# Nanobody substitutions against a PA14 domain-containing protein

The target is a PA14 domain-containing protein from Hyphomicrobiales.

Target sequence: MHRRHAIIALCTLLAAPLSAAAQTPIAGLKPADPQPTADKLAAGLAVNYHFDFTTNISKLNENGKTVGAPITHLEWDMGSGKVLTSDKDDGVQAHIFGFIRFPAPGTYVFEVNSNDGVRLEIGGKKIWEDGDVHADRLSPAIPVAVPSAGLYPIKILYFERKNTATLEVFWALPGGKRSSIPADAIVHLKR

Starting nanobody binder, numbered sequentially along the chain: QVQLQESGGGLVQAGGSLRLSCAASGYTYSIYAMGWYRQAPGKEREFVAAIDNDGITFYADSVKGRFTISRDNAKNTVYLQMNSLKPEDTAVYYCAAFRVGPDATTYWGQGTQVTVSS

Here is the predicted structure of the unmutated complex.
Amino acid sequence: MHRRHAIIALCTLLAAPLSAAAQTPIAGLKPADPQPTADKLAAGLAVNYHFDFTTNISKLNENGKTVGAPITHLEWDMGSGKVLTSDKDDGVQAHIFGFIRFPAPGTYVFEVNSNDGVRLEIGGKKIWEDGDVHADRLSPAIPVAVPSAGLYPIKILYFERKNTATLEVFWALPGGKRSSIPADAIVHLKR
Amino acid sequence: QVQLQESGGGLVQAGGSLRLSCAASGYTYSIYAMGWYRQAPGKEREFVAAIDNDGITFYADSVKGRFTISRDNAKNTVYLQMNSLKPEDTAVYYCAAFRVGPDATTYWGQGTQVTVSS
Repeated sequence: MHRRHAIIALCTLLAAPLSAAAQTPIAGLKPADPQPTADKLAAGLAVNYHFDFTTNISKLNENGKTVGAPITHLEWDMGSGKVLTSDKDDGVQAHIFGFIRFPAPGTYVFEVNSNDGVRLEIGGKKIWEDGDVHADRLSPAIPVAVPSAGLYPIKILYFERKNTATLEVFWALPGGKRSSIPADAIVHLKR
Repeated sequence: QVQLQESGGGLVQAGGSLRLSCAASGYTYSIYAMGWYRQAPGKEREFVAAIDNDGITFYADSVKGRFTISRDNAKNTVYLQMNSLKPEDTAVYYCAAFRVGPDATTYWGQGTQVTVSS
């Protein structure tokens, strides 16, 4: 006879991989403290660029000296064209930062598609890292426990070496389906 | 403490409209966002919409384009305008208020019934 918890394994009606049911939500996210006020914020995420080649996120220069135009959405399918808001096609290292708005506490589910490498941090916690050179590669569903509503620090480290580039970050609100992160949900401190 | 008072529920035919209201009172200075959840019989409570102190709105996929959340800052009151109602929208609708901080304390209203007849 199966144990009382067999319902968890037997009741995955959508044939979802047990890995989704086995993933403990990432916890311990810290909201911004103090919460930035609207008068100090501008739309989109800030970005600093370093223009050189790298093959791993661990070697990305987070202190790039070129300030880019803000990142106003998180769904970039760039082909072999310019990377993000930069004027370069190749050899781009991006430190993207600011705040993400969560409207409510609960478990959000994140997915990250990247080409080349990426690291996503929210509220001081690493959410996802896929840090080598690769073609488009979608993360698994990543459950994230958000403890309260509000603005949370977000950092995205991203690089593109050569050829095509992709950076897409999706979320699902608690109990919802995967969707785009609204443009209004990402902001940065005025520079 | 925060108290939440909902109003505006009722019976409506499919395709019709309702407007829910929720007034917050008490120690409202700690509220960052307010929103609406709903629960149909035999189902889990699900997120519907929220609006934060900066006026930024969020919607569940199932209600986008049909429902509009808004806020009267002077009255600490949020509204849910529900248009093009479907029988699937039938549920008890709960107002919620959310704080910022390490505690995930949520304040809930009593709920108001919305019934959409076909």

All structures and outcomes here are computed, and none is measured by experiment.

Round 1. The binder's Tyr32 changes to Ile and Asp103 to Tyr. Tyr32, in CDR1, rests against the target's Ala149 and Gly150, while Asp103, in CDR3, has no stable contact. Compared with the starting design, the pair computes as strongly negative for binding and is dropped. No reliable pose emerges. Branched Ile may cover this patch less well than a flat ring, but either substitution could be responsible.

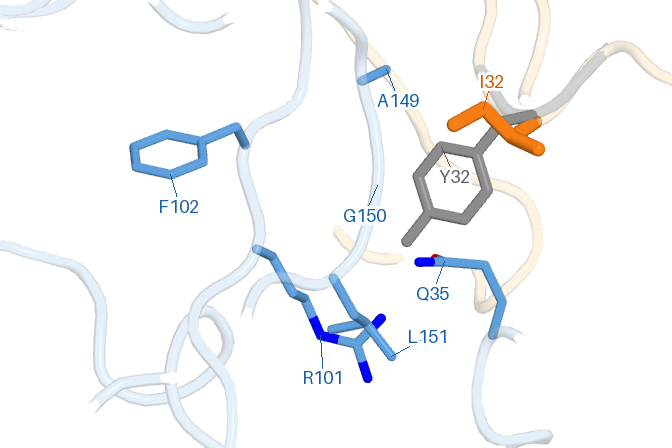
Tyr32 to Ile on the earlier pose near the target's Ala149 and Gly150, with the old side chain gray, the new one orange and target residues blue. Throughout, dashed lines are the polar contacts of just the one model drawn; the text follows the consensus of the predictions, so the two can differ.

Round 2. The binder's Ala50, a CDR2 residue that grazes the target's Pro103, changes to Glu. Predicted binding is greatly weakened relative to the running best, which stays in place. The variant cannot be placed with confidence, perhaps because a long, charged side chain fits poorly beside the nonpolar proline.

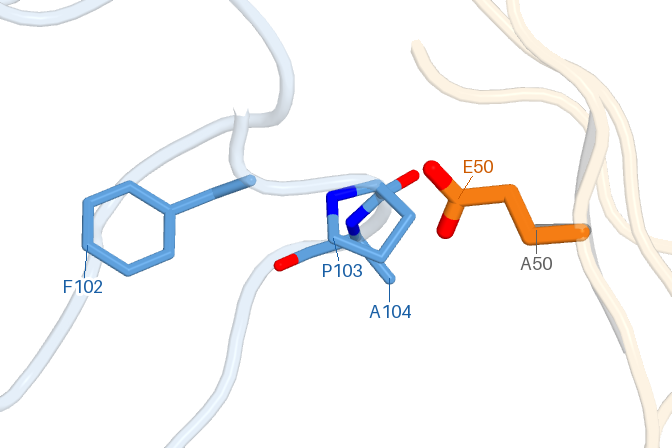
Ala50 to Glu on the earlier pose, beside the target's Phe102, Pro103 and Ala104.

Round 3. The binder's Arg99, in CDR3, changes to Glu. Arg99 forms a backbone-to-backbone hydrogen bond with the target's Ala149. For predicted binding, the substitution is beneficial, and it joins the running best. Glu99 only brushes the target's Ser148 and Ala149, while the binder's Val100 now packs against Ala149. The loop may settle differently, though these contacts do not clearly explain the gain.

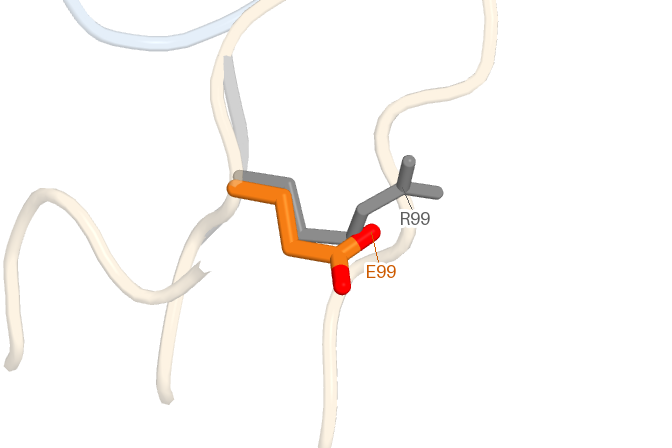
Arg99 to Glu, with no target residue near enough to draw.

Round 4. The binder's Asn53 changes to Arg and Val100 to Pro. Asn53, in CDR2, has no lasting contact, and Val100 lies against the target's Gln35 and Ala149. Following these substitutions, the binder is predicted to bind much more strongly, and both are carried forward. Arg53 hydrogen-bonds to the backbone of the target's Pro36, Pro100 keeps the Gln35 contact, and the binder's Phe98 picks up Ala149. Arginine's reach and proline's stiffening of CDR3 could each help, but their shares cannot be separated.

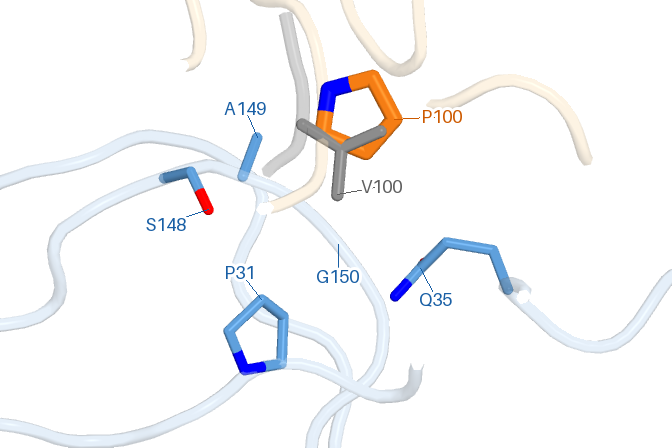
Val100 to Pro, with the target's Pro31, Gln35, Ser148, Ala149 and Gly150.

Round 5. The binder's Ala50, still in light contact with the target's Pro103, changes to Lys. This renders the binder far less sticky toward the target in the model, so Ala stays. No dependable pose is found. Since Glu and Lys fare alike, the likely problem is bulk or burial of a charge, whatever its sign.

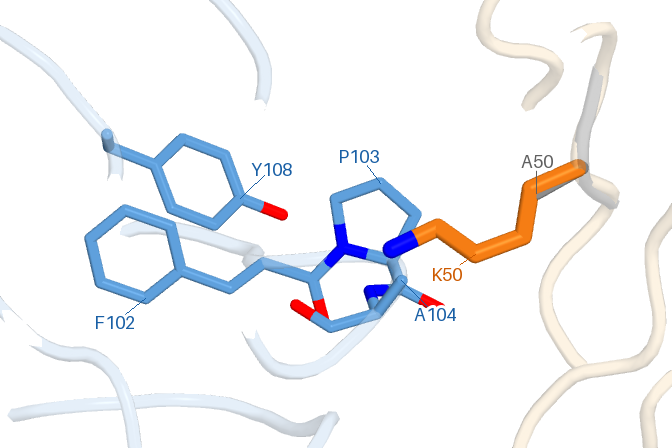
Ala50 to Lys on the earlier pose, near the target's Phe102, Pro103, Ala104 and Tyr108.

Round 6. The binder's Tyr29, a CDR1 residue with no steady hold on the target, changes to Ser. Predicted affinity holds about steady, and the running best keeps Tyr. Ser29 makes no regular contact either, which suggests that this position lies outside the binding surface.

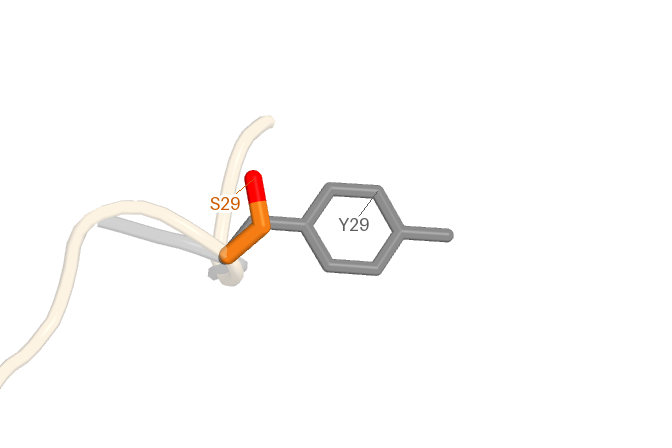
Tyr29 to Ser, with no target residue within drawing range.

Round 7. The binder's Ala33 changes to Val and Phe98 to Tyr. Ala33, in CDR1, just reaches the target's Pro103, and Phe98, in CDR3, packs against Ala104, Pro105 and Ala149. Against the running best, the computed effect on binding is strongly negative, and neither is kept. The pose becomes uncertain. Both substitutions add bulk, and Tyr brings a hydroxyl to a nonpolar patch, so either might spoil a close fit.

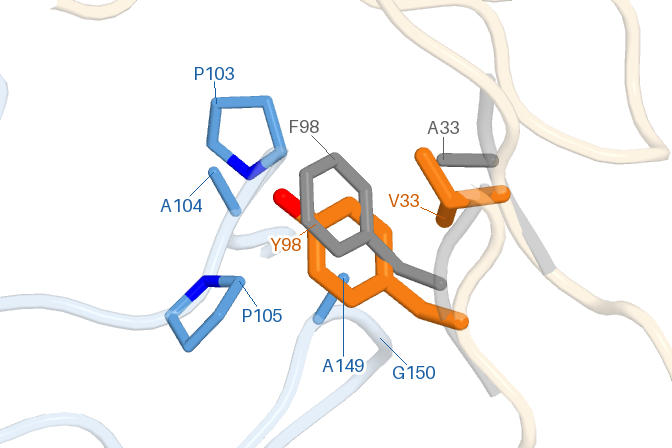
Phe98 to Tyr and Ala33 to Val, with the target's Pro103, Ala104, Pro105 and Ala149.

Round 8. The binder's Asp52, which forms a salt bridge from CDR2 to the target's Arg101, changes to Gly. Predicted binding is much weaker than in the running best, and Asp stays. The model finds no convincing pose. Gly removes the carboxylate and adds flexibility, probably costing CDR2 a well-placed anchor.

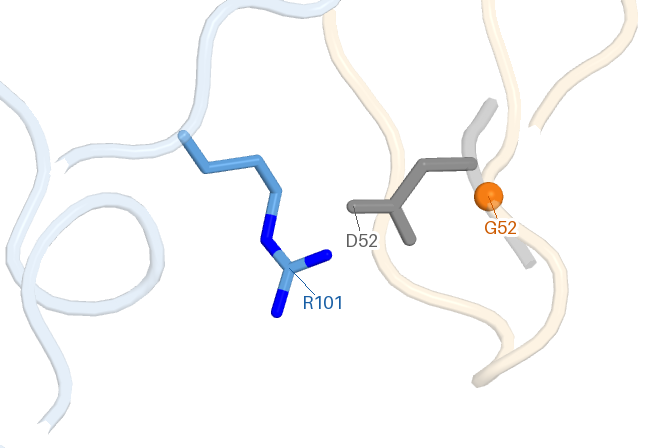
Asp52 to Gly beside the target's Arg101.

Round 9. The binder's Arg53, hydrogen-bonded to the backbone of the target's Pro36, changes to Asp. The substitution is predicted to be very harmful to binding and is discarded. No reliable pose remains. Asp cannot donate a hydrogen bond as Arg does, and its charge may be unwelcome near backbone oxygens and between the binder's Asp52 and Asp54.

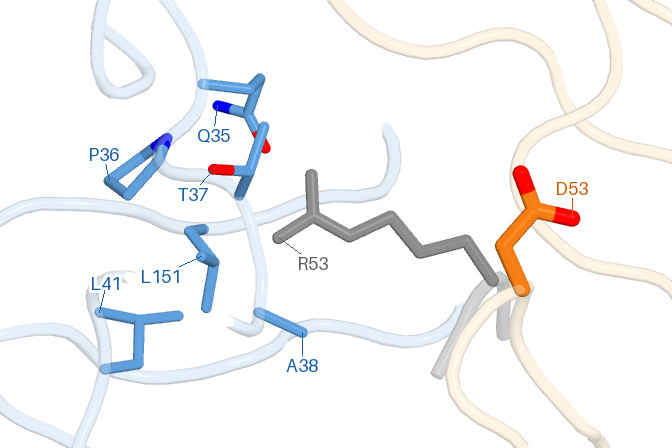
Arg53 to Asp, with the target's Gln35, Pro36, Thr37 and Ala38.

Round 10. The binder's Ala50 changes to Asp and Asp54 to Gly, both in CDR2. Ala50 grazes the target's Pro103, while Asp54 lies against Arg101 and forms a second salt bridge to it. With these substitutions, the binder is expected to bind far more weakly, and both are dropped. Its placement is uncertain. A charge at position 50 and the loss of a salt bridge are both plausible causes.

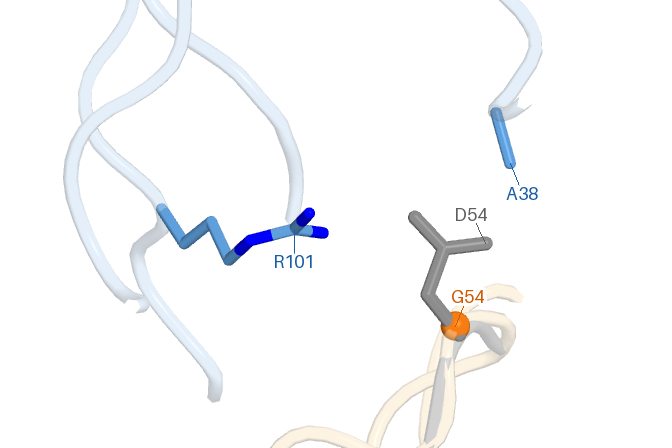
Asp54 to Gly on the earlier pose, near the target's Ala38 and Arg101.

Round 11. The binder's Arg53 changes to Asp and Phe58 to Lys. Arg53 bonds to the backbone of the target's Pro36, and Phe58, in CDR2, packs against Arg101, Pro103 and Trp171. The pair makes the modelled binder much less sticky and is not kept. No trustworthy pose appears. Lys seems ill suited to replace a ring beside Arg101, but Asp53 alone already causes a large predicted loss, so this round says little about position 58.

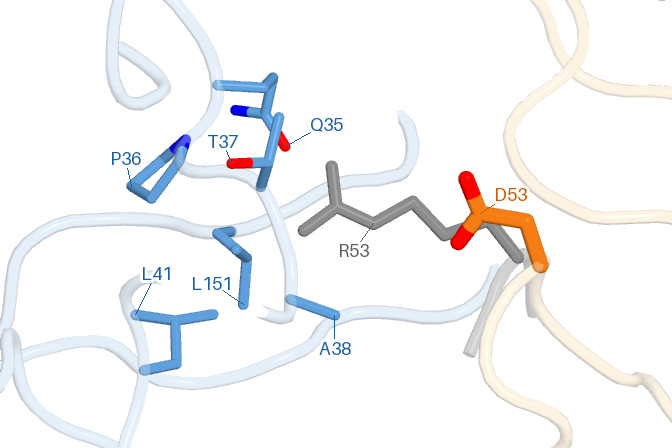
Arg53 to Asp on the earlier pose, near the target's Gln35, Pro36 and Thr37.

Round 12. The binder's Gly101, in CDR3, changes to Phe. Its backbone hydrogen-bonds to the target's Ser148. Computed affinity stays about level, and the running best keeps Gly. Phe101 preserves the bond and packs against the target's Pro31. The binder's Ala33 also closes on Pro103, while Pro100 loses Gln35. There seems to be room for a ring, with the gains and the loss perhaps cancelling.

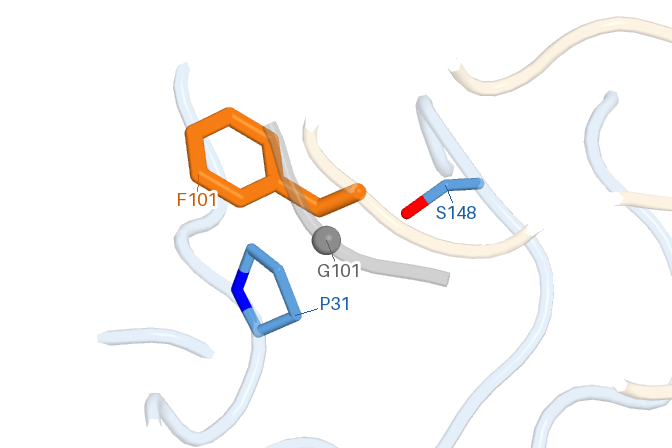
Gly101 to Phe, with the target's Pro31 and Ser148.

Round 13. The binder's Asp52, salt-bridged to the target's Arg101, changes to Glu. The computed result is strongly negative for binding, so Asp remains. The variant has no well-defined pose despite keeping the charge. Together with the Gly result, this suggests that the carboxylate must sit at a precise distance from the backbone, which Glu overshoots by one carbon.

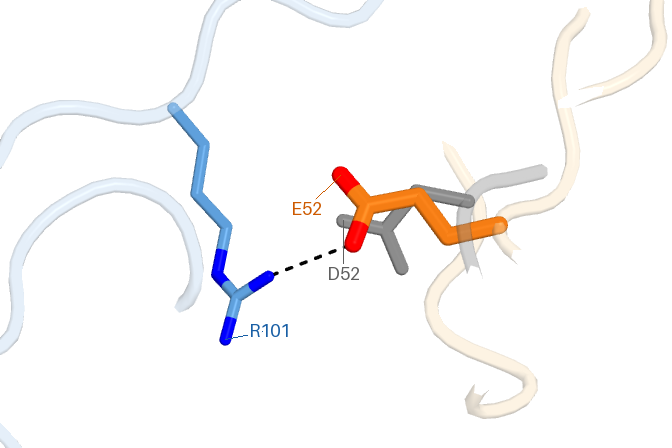
Asp52 to Glu beside the target's Arg101.

Round 14. The binder's Asp54, which both packs and pairs with the target's Arg101, changes to Phe. Relative to the running best, predicted binding is greatly weakened, and the substitution is dropped. Phe54 packs against the target's Ala38, Leu41, Arg101 and Leu151, but the salt bridge is gone, as is the hydrogen bond from the binder's Arg53 to Pro36. Broader nonpolar contact apparently cannot repay those polar losses.

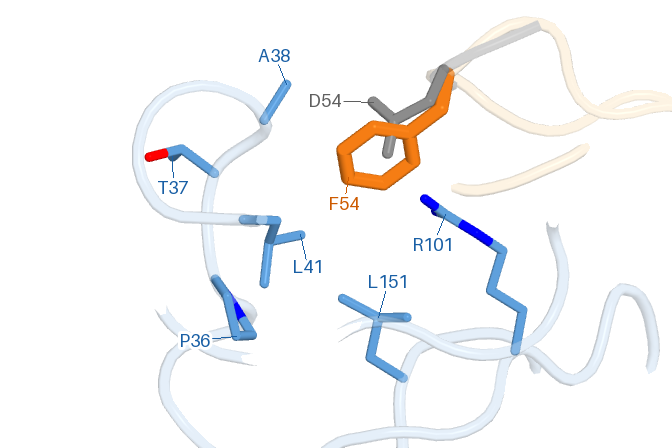
Asp54 to Phe, with the target's Pro36, Ala38, Leu41, Arg101 and Leu151.

Round 15. The binder's Ile56, a CDR2 residue resting on the target's Arg101 and Asp184, changes to Arg. This is predicted to harm binding severely, and Ile stays. The model cannot settle on a pose. Although Asp184 offers an opposite charge, repulsion from Arg101 and the loss of compact packing probably matter more.

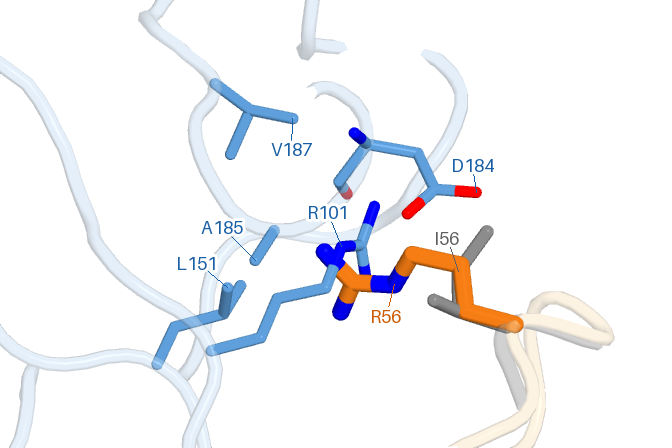
Ile56 to Arg on the earlier pose, near the target's Arg101, Asp184 and Ala185.

Round 16. The binder's Arg53, with its hydrogen bond to the target's Pro36 backbone, changes to Glu. Afterwards the binder is predicted to bind much more weakly, so Arg is retained. No reliable pose results. The extra length of Glu does not rescue what happens with Asp, pointing to negative charge as the likely problem.

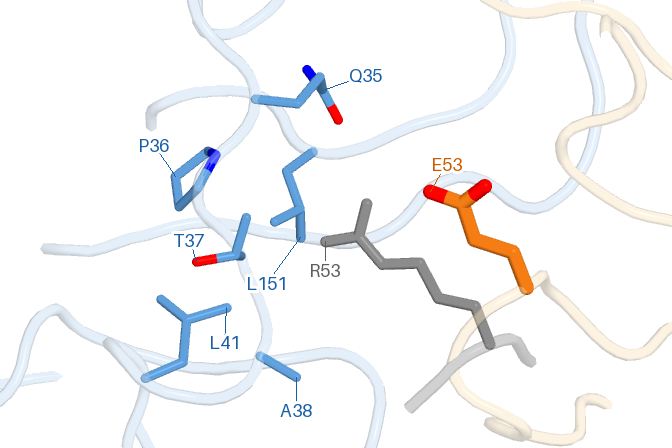
Arg53 to Glu, with the target's Gln35, Pro36, Thr37 and Ala38.

Round 17. The binder's Thr106, a CDR3 residue that skims the target's Pro105, changes to Asp. This renders the binder stickier in the model, and the variant becomes the running best. Asp106 also only skims Pro105, while the binder's Ala33 now packs against Pro103. The benefit may be indirect, since the contacts at position 106 do not explain it.

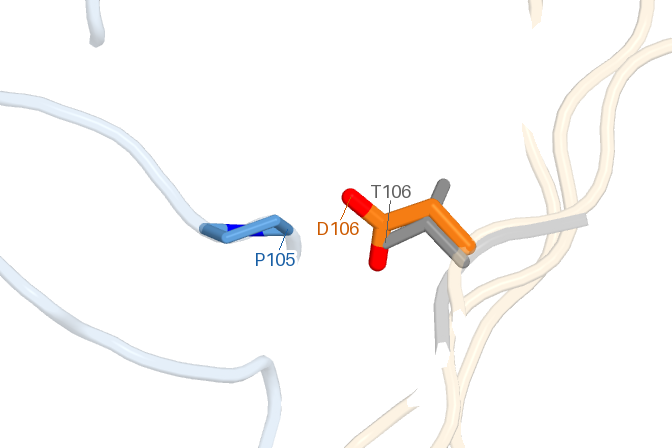
Thr106 to Asp beside the target's Pro105.

Round 18. The binder's Tyr32 changes to Phe and Arg53 to Gly. Tyr32 lies against the target's Ala149 and Gly150, and Arg53 bonds to the Pro36 backbone. Predicted affinity falls sharply, and neither substitution is kept. The binder takes a different pose, in which neither new residue holds a steady contact. Losing the tyrosine hydroxyl, the arginine side chain or both may unseat it.

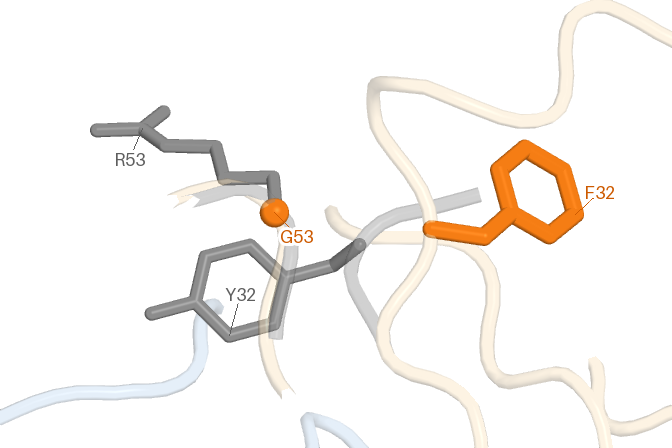
Tyr32 to Phe and Arg53 to Gly, with the old binder laid onto the new pose and no target residue close enough to draw.

The best design overall comes from round 17 and carries Asn53 to Arg, Arg99 to Glu, Val100 to Pro and Thr106 to Asp. It is predicted to bind far better than the starting design, with a confidently modelled interface.

Final binder sequence: QVQLQESGGGLVQAGGSLRLSCAASGYTYSIYAMGWYRQAPGKEREFVAAIDRDGITFYADSVKGRFTISRDNAKNTVYLQMNSLKPEDTAVYYCAAFEPGPDATDYWGQGTQVTVSS

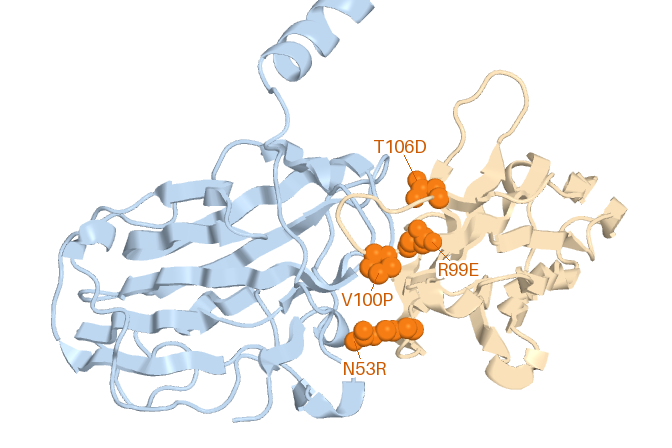
The final complex, with the target pale blue, the binder pale orange and the side chains that differ from the start as orange spheres.

The predictions favor a binder that surrounds the target's Arg101 with CDR2: short carboxylates at Asp52 and Asp54, and nonpolar packing from Ile56 and Phe58, the latter extending to the target's Pro103, Trp171, Pro182 and Ala185. They also favor Arg53 reaching the target's Pro36 backbone, a gain seen only together with Pro100, which rests on Gln35.

Around this center, the binder's small Ala33 and Ala50 sit by the target's Pro103. The rings of binder Tyr32, Phe47 and Phe98 cover the target's Ala149 and Gly150, Leu173, and Ala104 and Pro105, respectively, though none is tested alone. The backbone of binder Gly101 holds the target's Ser148. Acidic residues at binder positions 99 and 106 help for unclear reasons, while position 29 tolerates Ser and position 101 tolerates Phe.

In the binder, the predictions argue against long charged side chains at 50, Gly or Glu at 52, acids at 53, trading the salt bridge at 54 for a ring, and Arg at 56.